# Shaping a minibinder against holo-[acyl-carrier-protein] synthase

A lone tryptophan marks this site on bacterial holo-[acyl-carrier-protein] synthase, alongside a patch of leucines and phenylalanines bordered by charged side chains. A 94-residue minibinder meets this surface mainly through its first and fourth helices. All structures and outcomes here are computed predictions, untested by experiment.

Target sequence: MIVGIGIDVCPVERFATAAENERLLARLFTPAERDSSMNRMAGRFAAKEALAKALGAPQGLSWHDVEVRKDELGKPFFDYHGSVAARVAELGISTVHLSITHDAGIAAAVVVCEA

Starting binder: SKKDEVKQLISDEIQKLENFAKKPKATDDDKKVIDKQSAKLEDIKAGGLDMAAIRKVKNAFADHAAKLEKQGNDNAKVFSAAAILFKMILSILQ

The two are predicted to dock like this:
């Protein structure tokens, strides 16, 4: 059963300009995530925003408690713990699906939460 | 504190926008949007970082960027980037 869906889009060039502020990046991304291209980070920002929407936009999520990783096929997934894992458990979610795409200078992400 | 860091992020962006407003390519409409939203942002910093108010500022920059885009005015990039920065700030405060 689908219990949450979220979608978000992020223009990569405008993201890169906003991301010139290092304090901002440090709050939104793990160190491992910040060691990647602006194109990848824009996609990860869209993914985290989509995840927040899929989880019902709760208060108190820490964005260092979730990391966007890729599997052996290059498919993105969330690796999460702490505040994010607690919210996932609270909603009875068994599987969190993630897809990210880049085209026309835009990163887009969709998240589907299944019980 | 997270609130102090967010206030500094807002102050940094106000300064960046005010610097842009001094450039020859900034239009009178650009300057009016920057002046109005900077005044709101100063109130927001003083008043405890109300998220609904920050969202209105984000939307005002996004709307102006869309207007400039329809005109083919490259200044749209400045206001679109500002809107994304405030989207990021809202994400931190959530």

Every swap alters the binder. Each design is built on and compared with the working design, meaning the best so far.

## Helix 4 and the central patch

Once S80Q is made, the predicted interaction stays about as strong as at the start. Binder Ser80, on helix 4, rests against target Arg14. Glutamine keeps that contact and adds a hydrogen bond to it, without evident benefit, so serine stays.

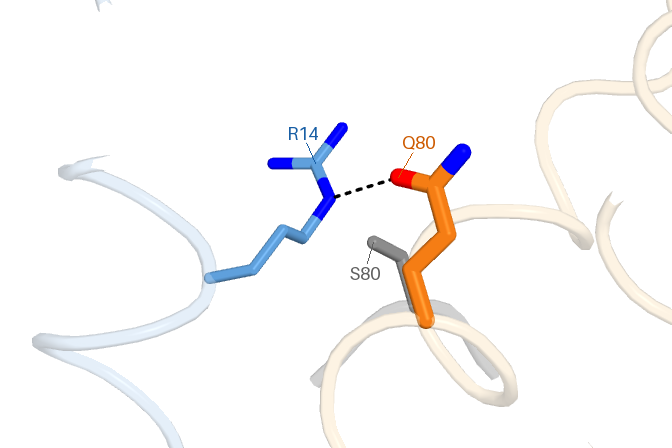
S80Q beside target Arg14, with the old side chain gray, the new one orange and target residues blue. Here and below, any dashes link polar atoms that lie close in one sampled model; the text counts only contacts that most of the models share.

Scoring K16Y with K87Y places predicted binding far below the working design. Binder Lys16, on helix 1, forms a salt bridge with target Glu20. Binder Lys87, on helix 4, pairs with the target's Asp8, hydrogen-bonds to its Val9 backbone and lies against its Phe45 and Glu49. With both tyrosines, no reliable bound arrangement emerges. Lost charge pairs or added bulk could be responsible, at either position.

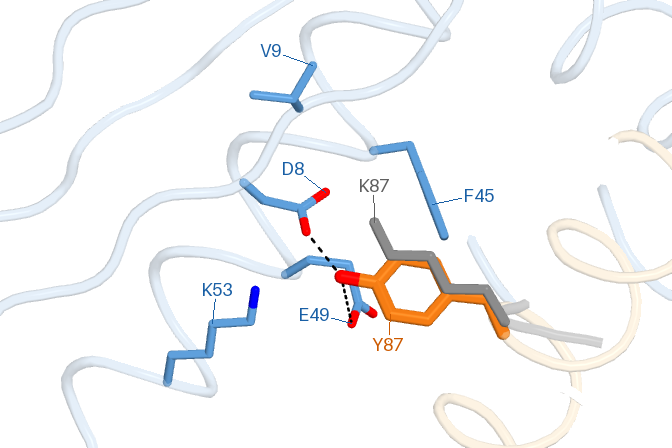
K87Y with target Asp8, Val9, Phe45, Glu49 and Lys53.

Following E5D and M88Y, the complex shows severely impaired predicted binding. Binder Glu5, on helix 1, pairs with target Arg27, while Met88, on helix 4, nestles among target Phe15, Ala18, Leu24, Leu28 and Phe45. The altered binder cannot be placed with confidence, and the pair is dropped. A rigid ring tipped with a hydroxyl may fit this greasy pocket poorly.

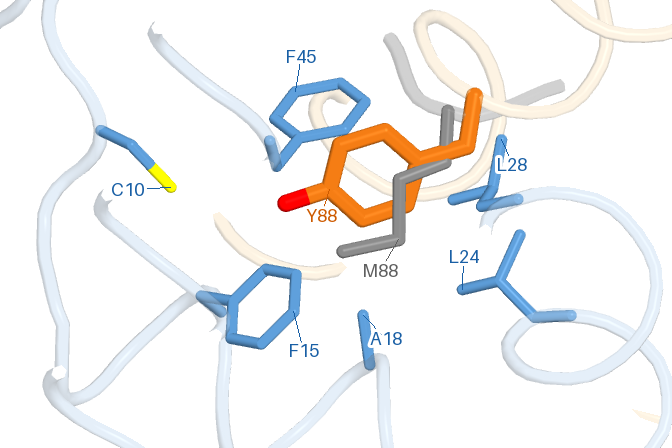
M88Y among target Cys10, Phe15, Ala18, Leu24, Leu28 and Phe45.

With D12N and M88L in place, the modelled interaction is undermined. On helix 1, binder Asp12 hydrogen-bonds to target Asn21 and pairs with target Arg23, whereas neutral asparagine only grazes Asn21. Leucine reaches the same pocket residues as methionine, and binder Gln94 gains contact with target Trp63. The cost could lie in the lost polar bonds or the changed pocket fit.

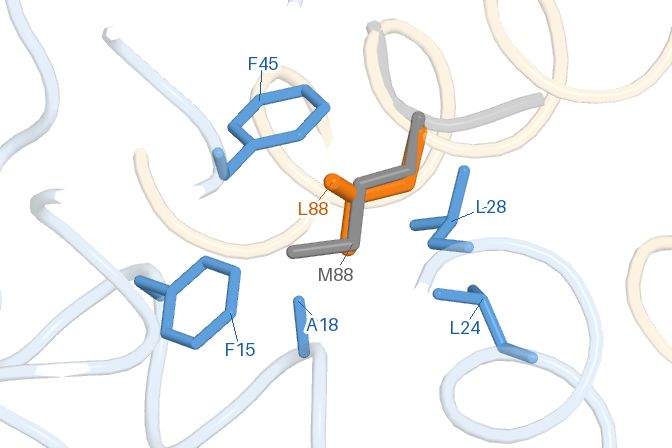
M88L among target Phe15, Ala18, Leu24, Leu28 and Phe45.

## Around target Arg14 and Trp63

E69Q comes out about level with the working design in predicted binding. Binder Glu69, on helix 3, forms a salt bridge with target Arg14, while glutamine finds no lasting partner on the target. The bridge appears to contribute little, as is common when water competes for charges. Glutamate stays.

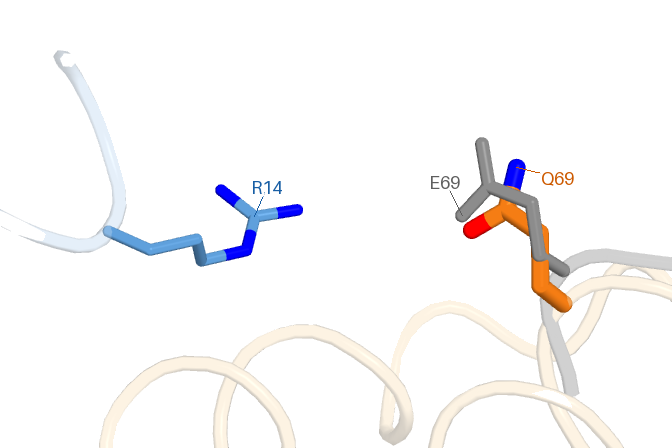
E69Q near target Arg14.

Following I84M and S91I, both on helix 4, computed binding is essentially unchanged. Binder Ile84 covers target Pro11, Phe15 and Ala18; methionine shifts to target Cys10, Arg14 and Ala18. Binder Ser91 hydrogen-bonds to target Glu49 and Trp63. Isoleucine keeps only the backbone bond to Trp63, but presses against target Phe45, Lys48, Glu49 and Trp63. New packing may offset the lost bonds. Neither swap is kept.

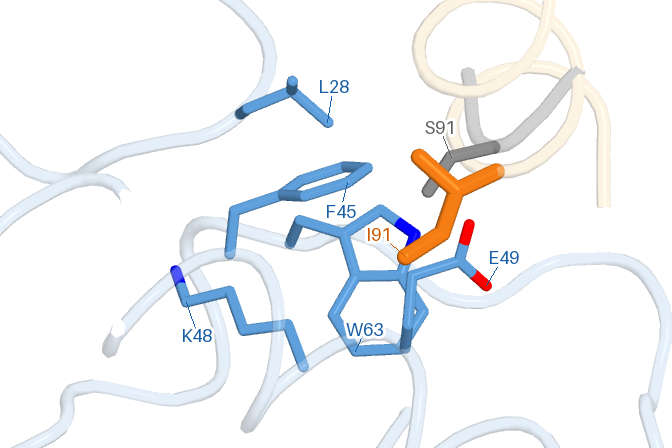
S91I with target Leu28, Phe45, Lys48, Glu49 and Trp63.

Once A81H is made, the predicted interaction weakens. Binder Ala81, on helix 4, sits against target Arg14 and Thr17, while histidine meets target Thr17 and Ala18. A methyl group probably suits this close approach of helices better than a polar ring.

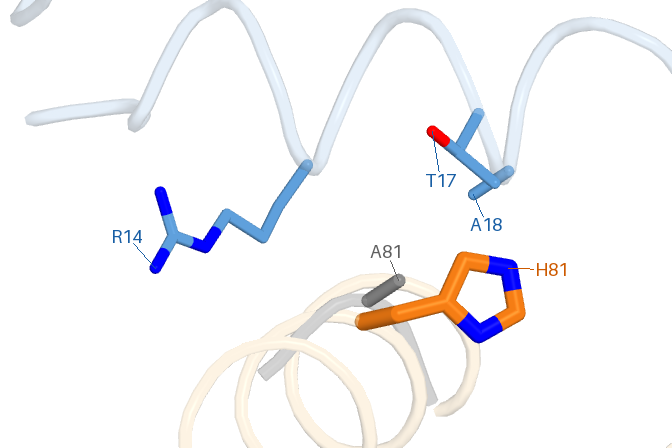
A81H beside target Arg14, Thr17 and Ala18.

## Target Arg23 and Arg27

Scoring E5D alone puts its predicted binding above the working design, which it replaces. Aspartate, one carbon shorter than glutamate, keeps the bridge to target Arg27 and also touches and pairs with target Arg23. Binder Ser1 gains a backbone hydrogen bond to Arg27, while binder Asp12 loses its bridge to Arg23. One acid engaging both arginines plausibly explains the gain. The result also points to M88Y as the trouble in the earlier pair.

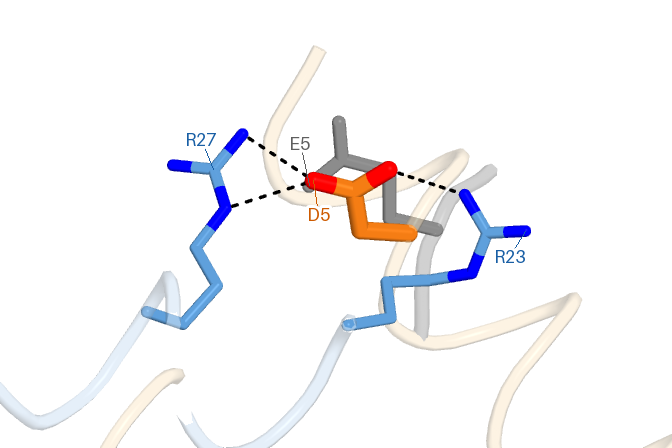
E5D with target Arg23 and Arg27.

Following K2D and I92E, modelled binding falls sharply. Binder Lys2, in the opening loop, touches target Arg27, and Ile92, on helix 4, touches target Arg27 and Leu28. Both new acids form salt bridges with Arg27, but the Leu28 contact disappears, as do the bond from binder Ser1 and some helix 1 packing. Extra bridges may not repay the cost of putting charge beside a hydrophobic patch, though the two swaps are not separated here.

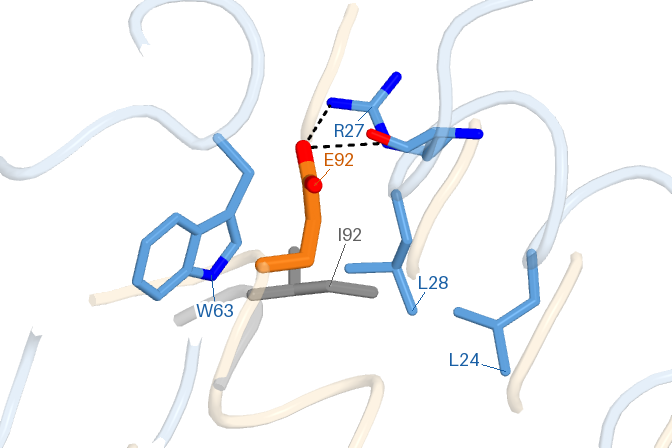
I92E with target Leu24, Arg27, Leu28 and Trp63.

## Along the face of helix 4

When K87M and S91V are made, the predicted interaction is greatly weakened. Methionine lacks the charge that binder Lys87 offers target Asp8, and valine lacks the hydroxyl that binder Ser91 offers target Glu49. No dependable structure shows their new contacts. Since an earlier design tolerates isoleucine at 91, suspicion falls more on losing the lysine.

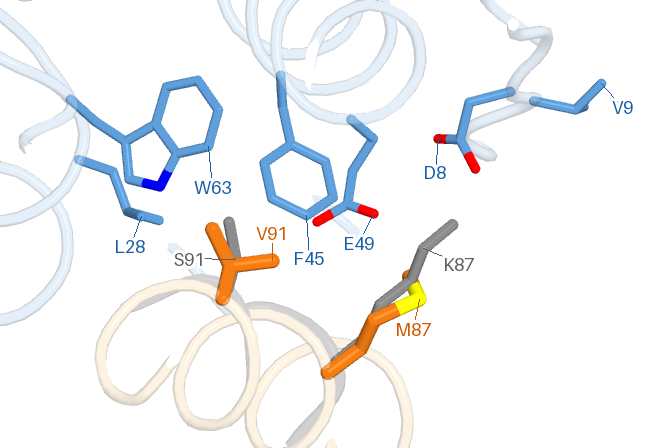
K87M and S91V with target Asp8, Val9, Leu28, Phe45, Glu49 and Trp63.

S80G with I89V ranks far above the working design in predicted binding, and both swaps are carried forward. Glycine only brushes target Arg14, where serine rests against it. Binder Ile89 has no consistent target contact, and valine just reaches target Leu24. Elsewhere, binder Lys77 trades packing against target Arg14 for a bridge to target Glu13, target Ala18 meets binder Ile84 instead of Leu85, and binder Gln94 bonds to the backbone of target Ala57. The smaller residues may let the helix settle differently, but neither can be credited alone.

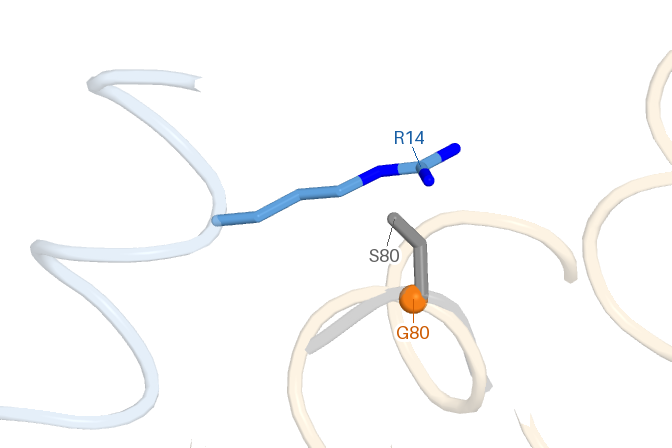
S80G beside target Arg14.

Following M88I, the complex shows impaired predicted binding. Isoleucine touches target Phe15, Leu24, Leu28 and Phe45, just as methionine does. However, binder Ile92 loses target Leu28, and binder Gln94 loses its bond to target Ala57. The fit seems to shift, though these losses need not be the cause.

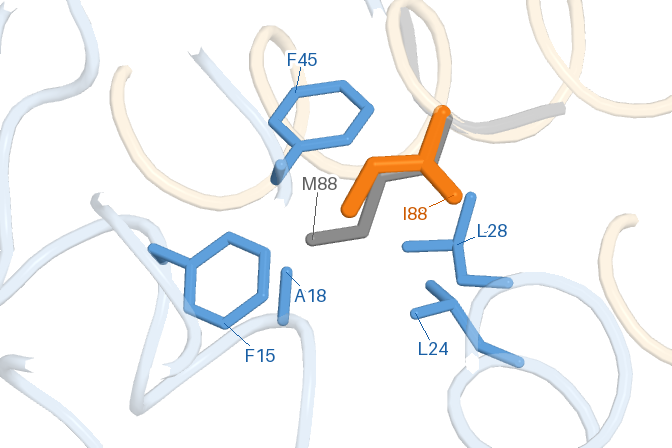
M88I among target Phe15, Ala18, Leu24, Leu28 and Phe45.

Once S91Y is made, the modelled interaction is badly undermined. Tyrosine spreads over target Leu28, Phe45, Lys48, Glu49 and Trp63, but gives up serine's hydrogen bonds to the last two. Binder Gln94 also loses its bonds to the backbone of target Ala57 and Pro58. The ring probably displaces the end of the helix, so touching more residues need not help.

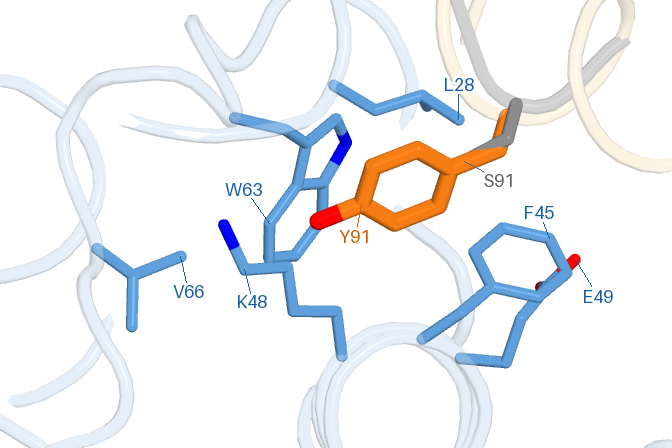
S91Y with target Leu28, Phe45, Lys48, Glu49, Trp63 and Val66.

## Helix 1 and the polar rim

Scoring L9I places its predicted binding above the working design, and the swap is kept. On helix 1, both leucine and isoleucine lie against target Asn21, Arg23 and Leu24. The isomers differ in branching, but the contacts do not explain the gain.

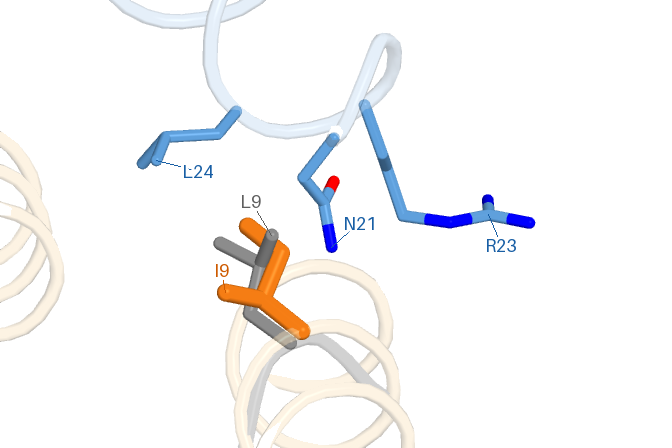
L9I with target Asn21, Arg23 and Leu24.

Following D12E and K77Q, expected binding is about the same. The longer acid at binder position 12 keeps its bond to target Asn21 and adds a bridge to target Arg23. On helix 4, Gln77 exchanges lysine's bridge to target Glu13 for packing and a hydrogen bond with target Arg14. A few contacts also appear elsewhere. Gains and losses may cancel, and neither swap is kept.

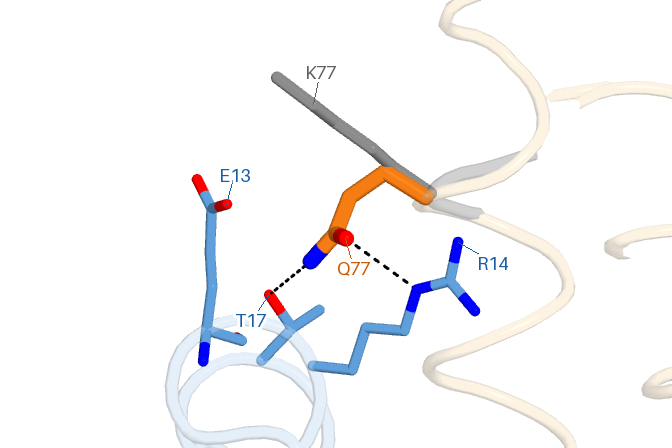
K77Q near target Glu13, Arg14 and Thr17.

## Around target Leu28

With M88V made, the predicted interaction is roughly preserved, and methionine stays. Valine holds target Leu24, Leu28 and Phe45 but no longer reaches target Phe15. The neighbouring contacts lost with M88I vanish here too, so neither those losses nor branching alone explains why isoleucine fares worse.

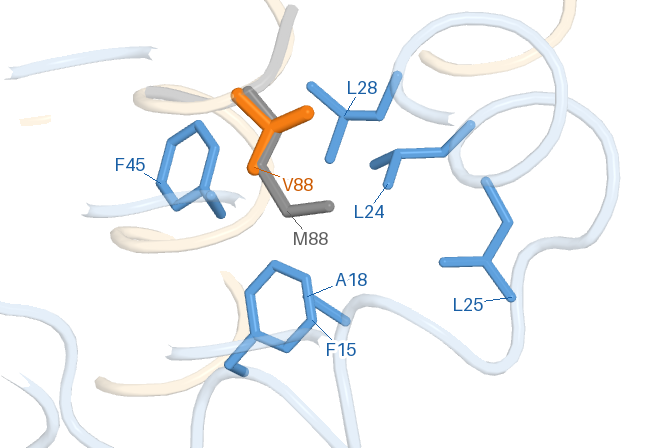
M88V among target Phe15, Ala18, Leu24, Leu25, Leu28 and Phe45.

I92R lands far below the working design in predicted binding. Arginine loses isoleucine's contact with target Leu28 and brings a positive charge close to target Arg27. Binder Ser1, Asp12 and Ile84 lose contacts as well. Repulsion probably contributes, but the design carrying glutamate here also fares badly, suggesting that hydrophobic packing is what this position needs.

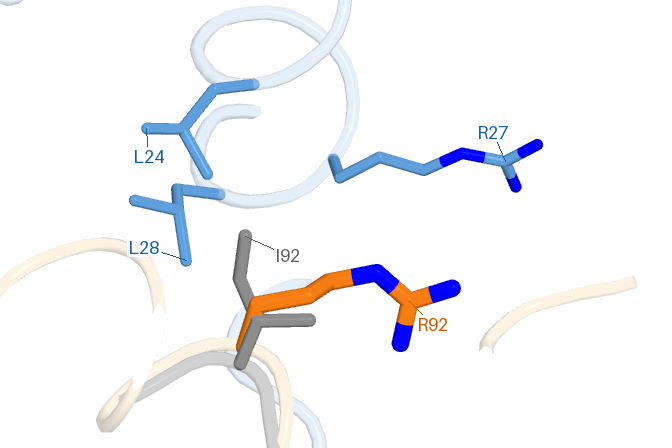
I92R with target Leu24, Arg27 and Leu28.

## The whole interface

The best design of the series carries E5D, L9I, S80G and I89V. Its predicted binding is far better than that of the starting binder, and its interface is modelled with confidence.

Final binder: SKKDDVKQIISDEIQKLENFAKKPKATDDDKKVIDKQSAKLEDIKAGGLDMAAIRKVKNAFADHAAKLEKQGNDNAKVFGAAAILFKMVLSILQ

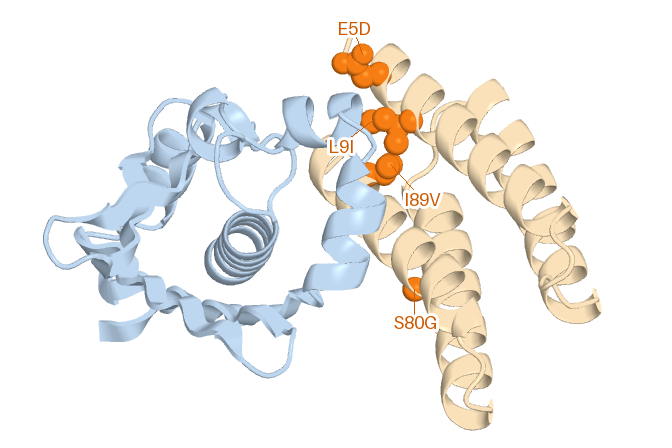
The final complex, with the target pale blue, the binder pale orange and side chains that differ from the start as orange spheres.

The predictions favor a hydrophobic stripe at binder positions 84, 85, 88 and 92, covering target Phe15, Leu24, Leu28 and Phe45. Methionine or valine suits 88, and isoleucine suits 92. Beside the stripe, they favor keeping binder Lys87 opposite target Asp8 and a modest side chain such as serine at 91, facing target Glu49 and Trp63. Alanine is preferred at 81, as is the combination of Gly80 and Val89.

On helix 1, they favor isoleucine at 9 and aspartate at 5, where it engages target Arg23 and Arg27. The salt bridges from binder positions 69 and 77 appear more negotiable. The changes to avoid, on these predictions, are rings at 81, 88 or 91, isoleucine at 88, and positive charge at 92, and probably also negative charge at 92 or loss of the lysine at 87.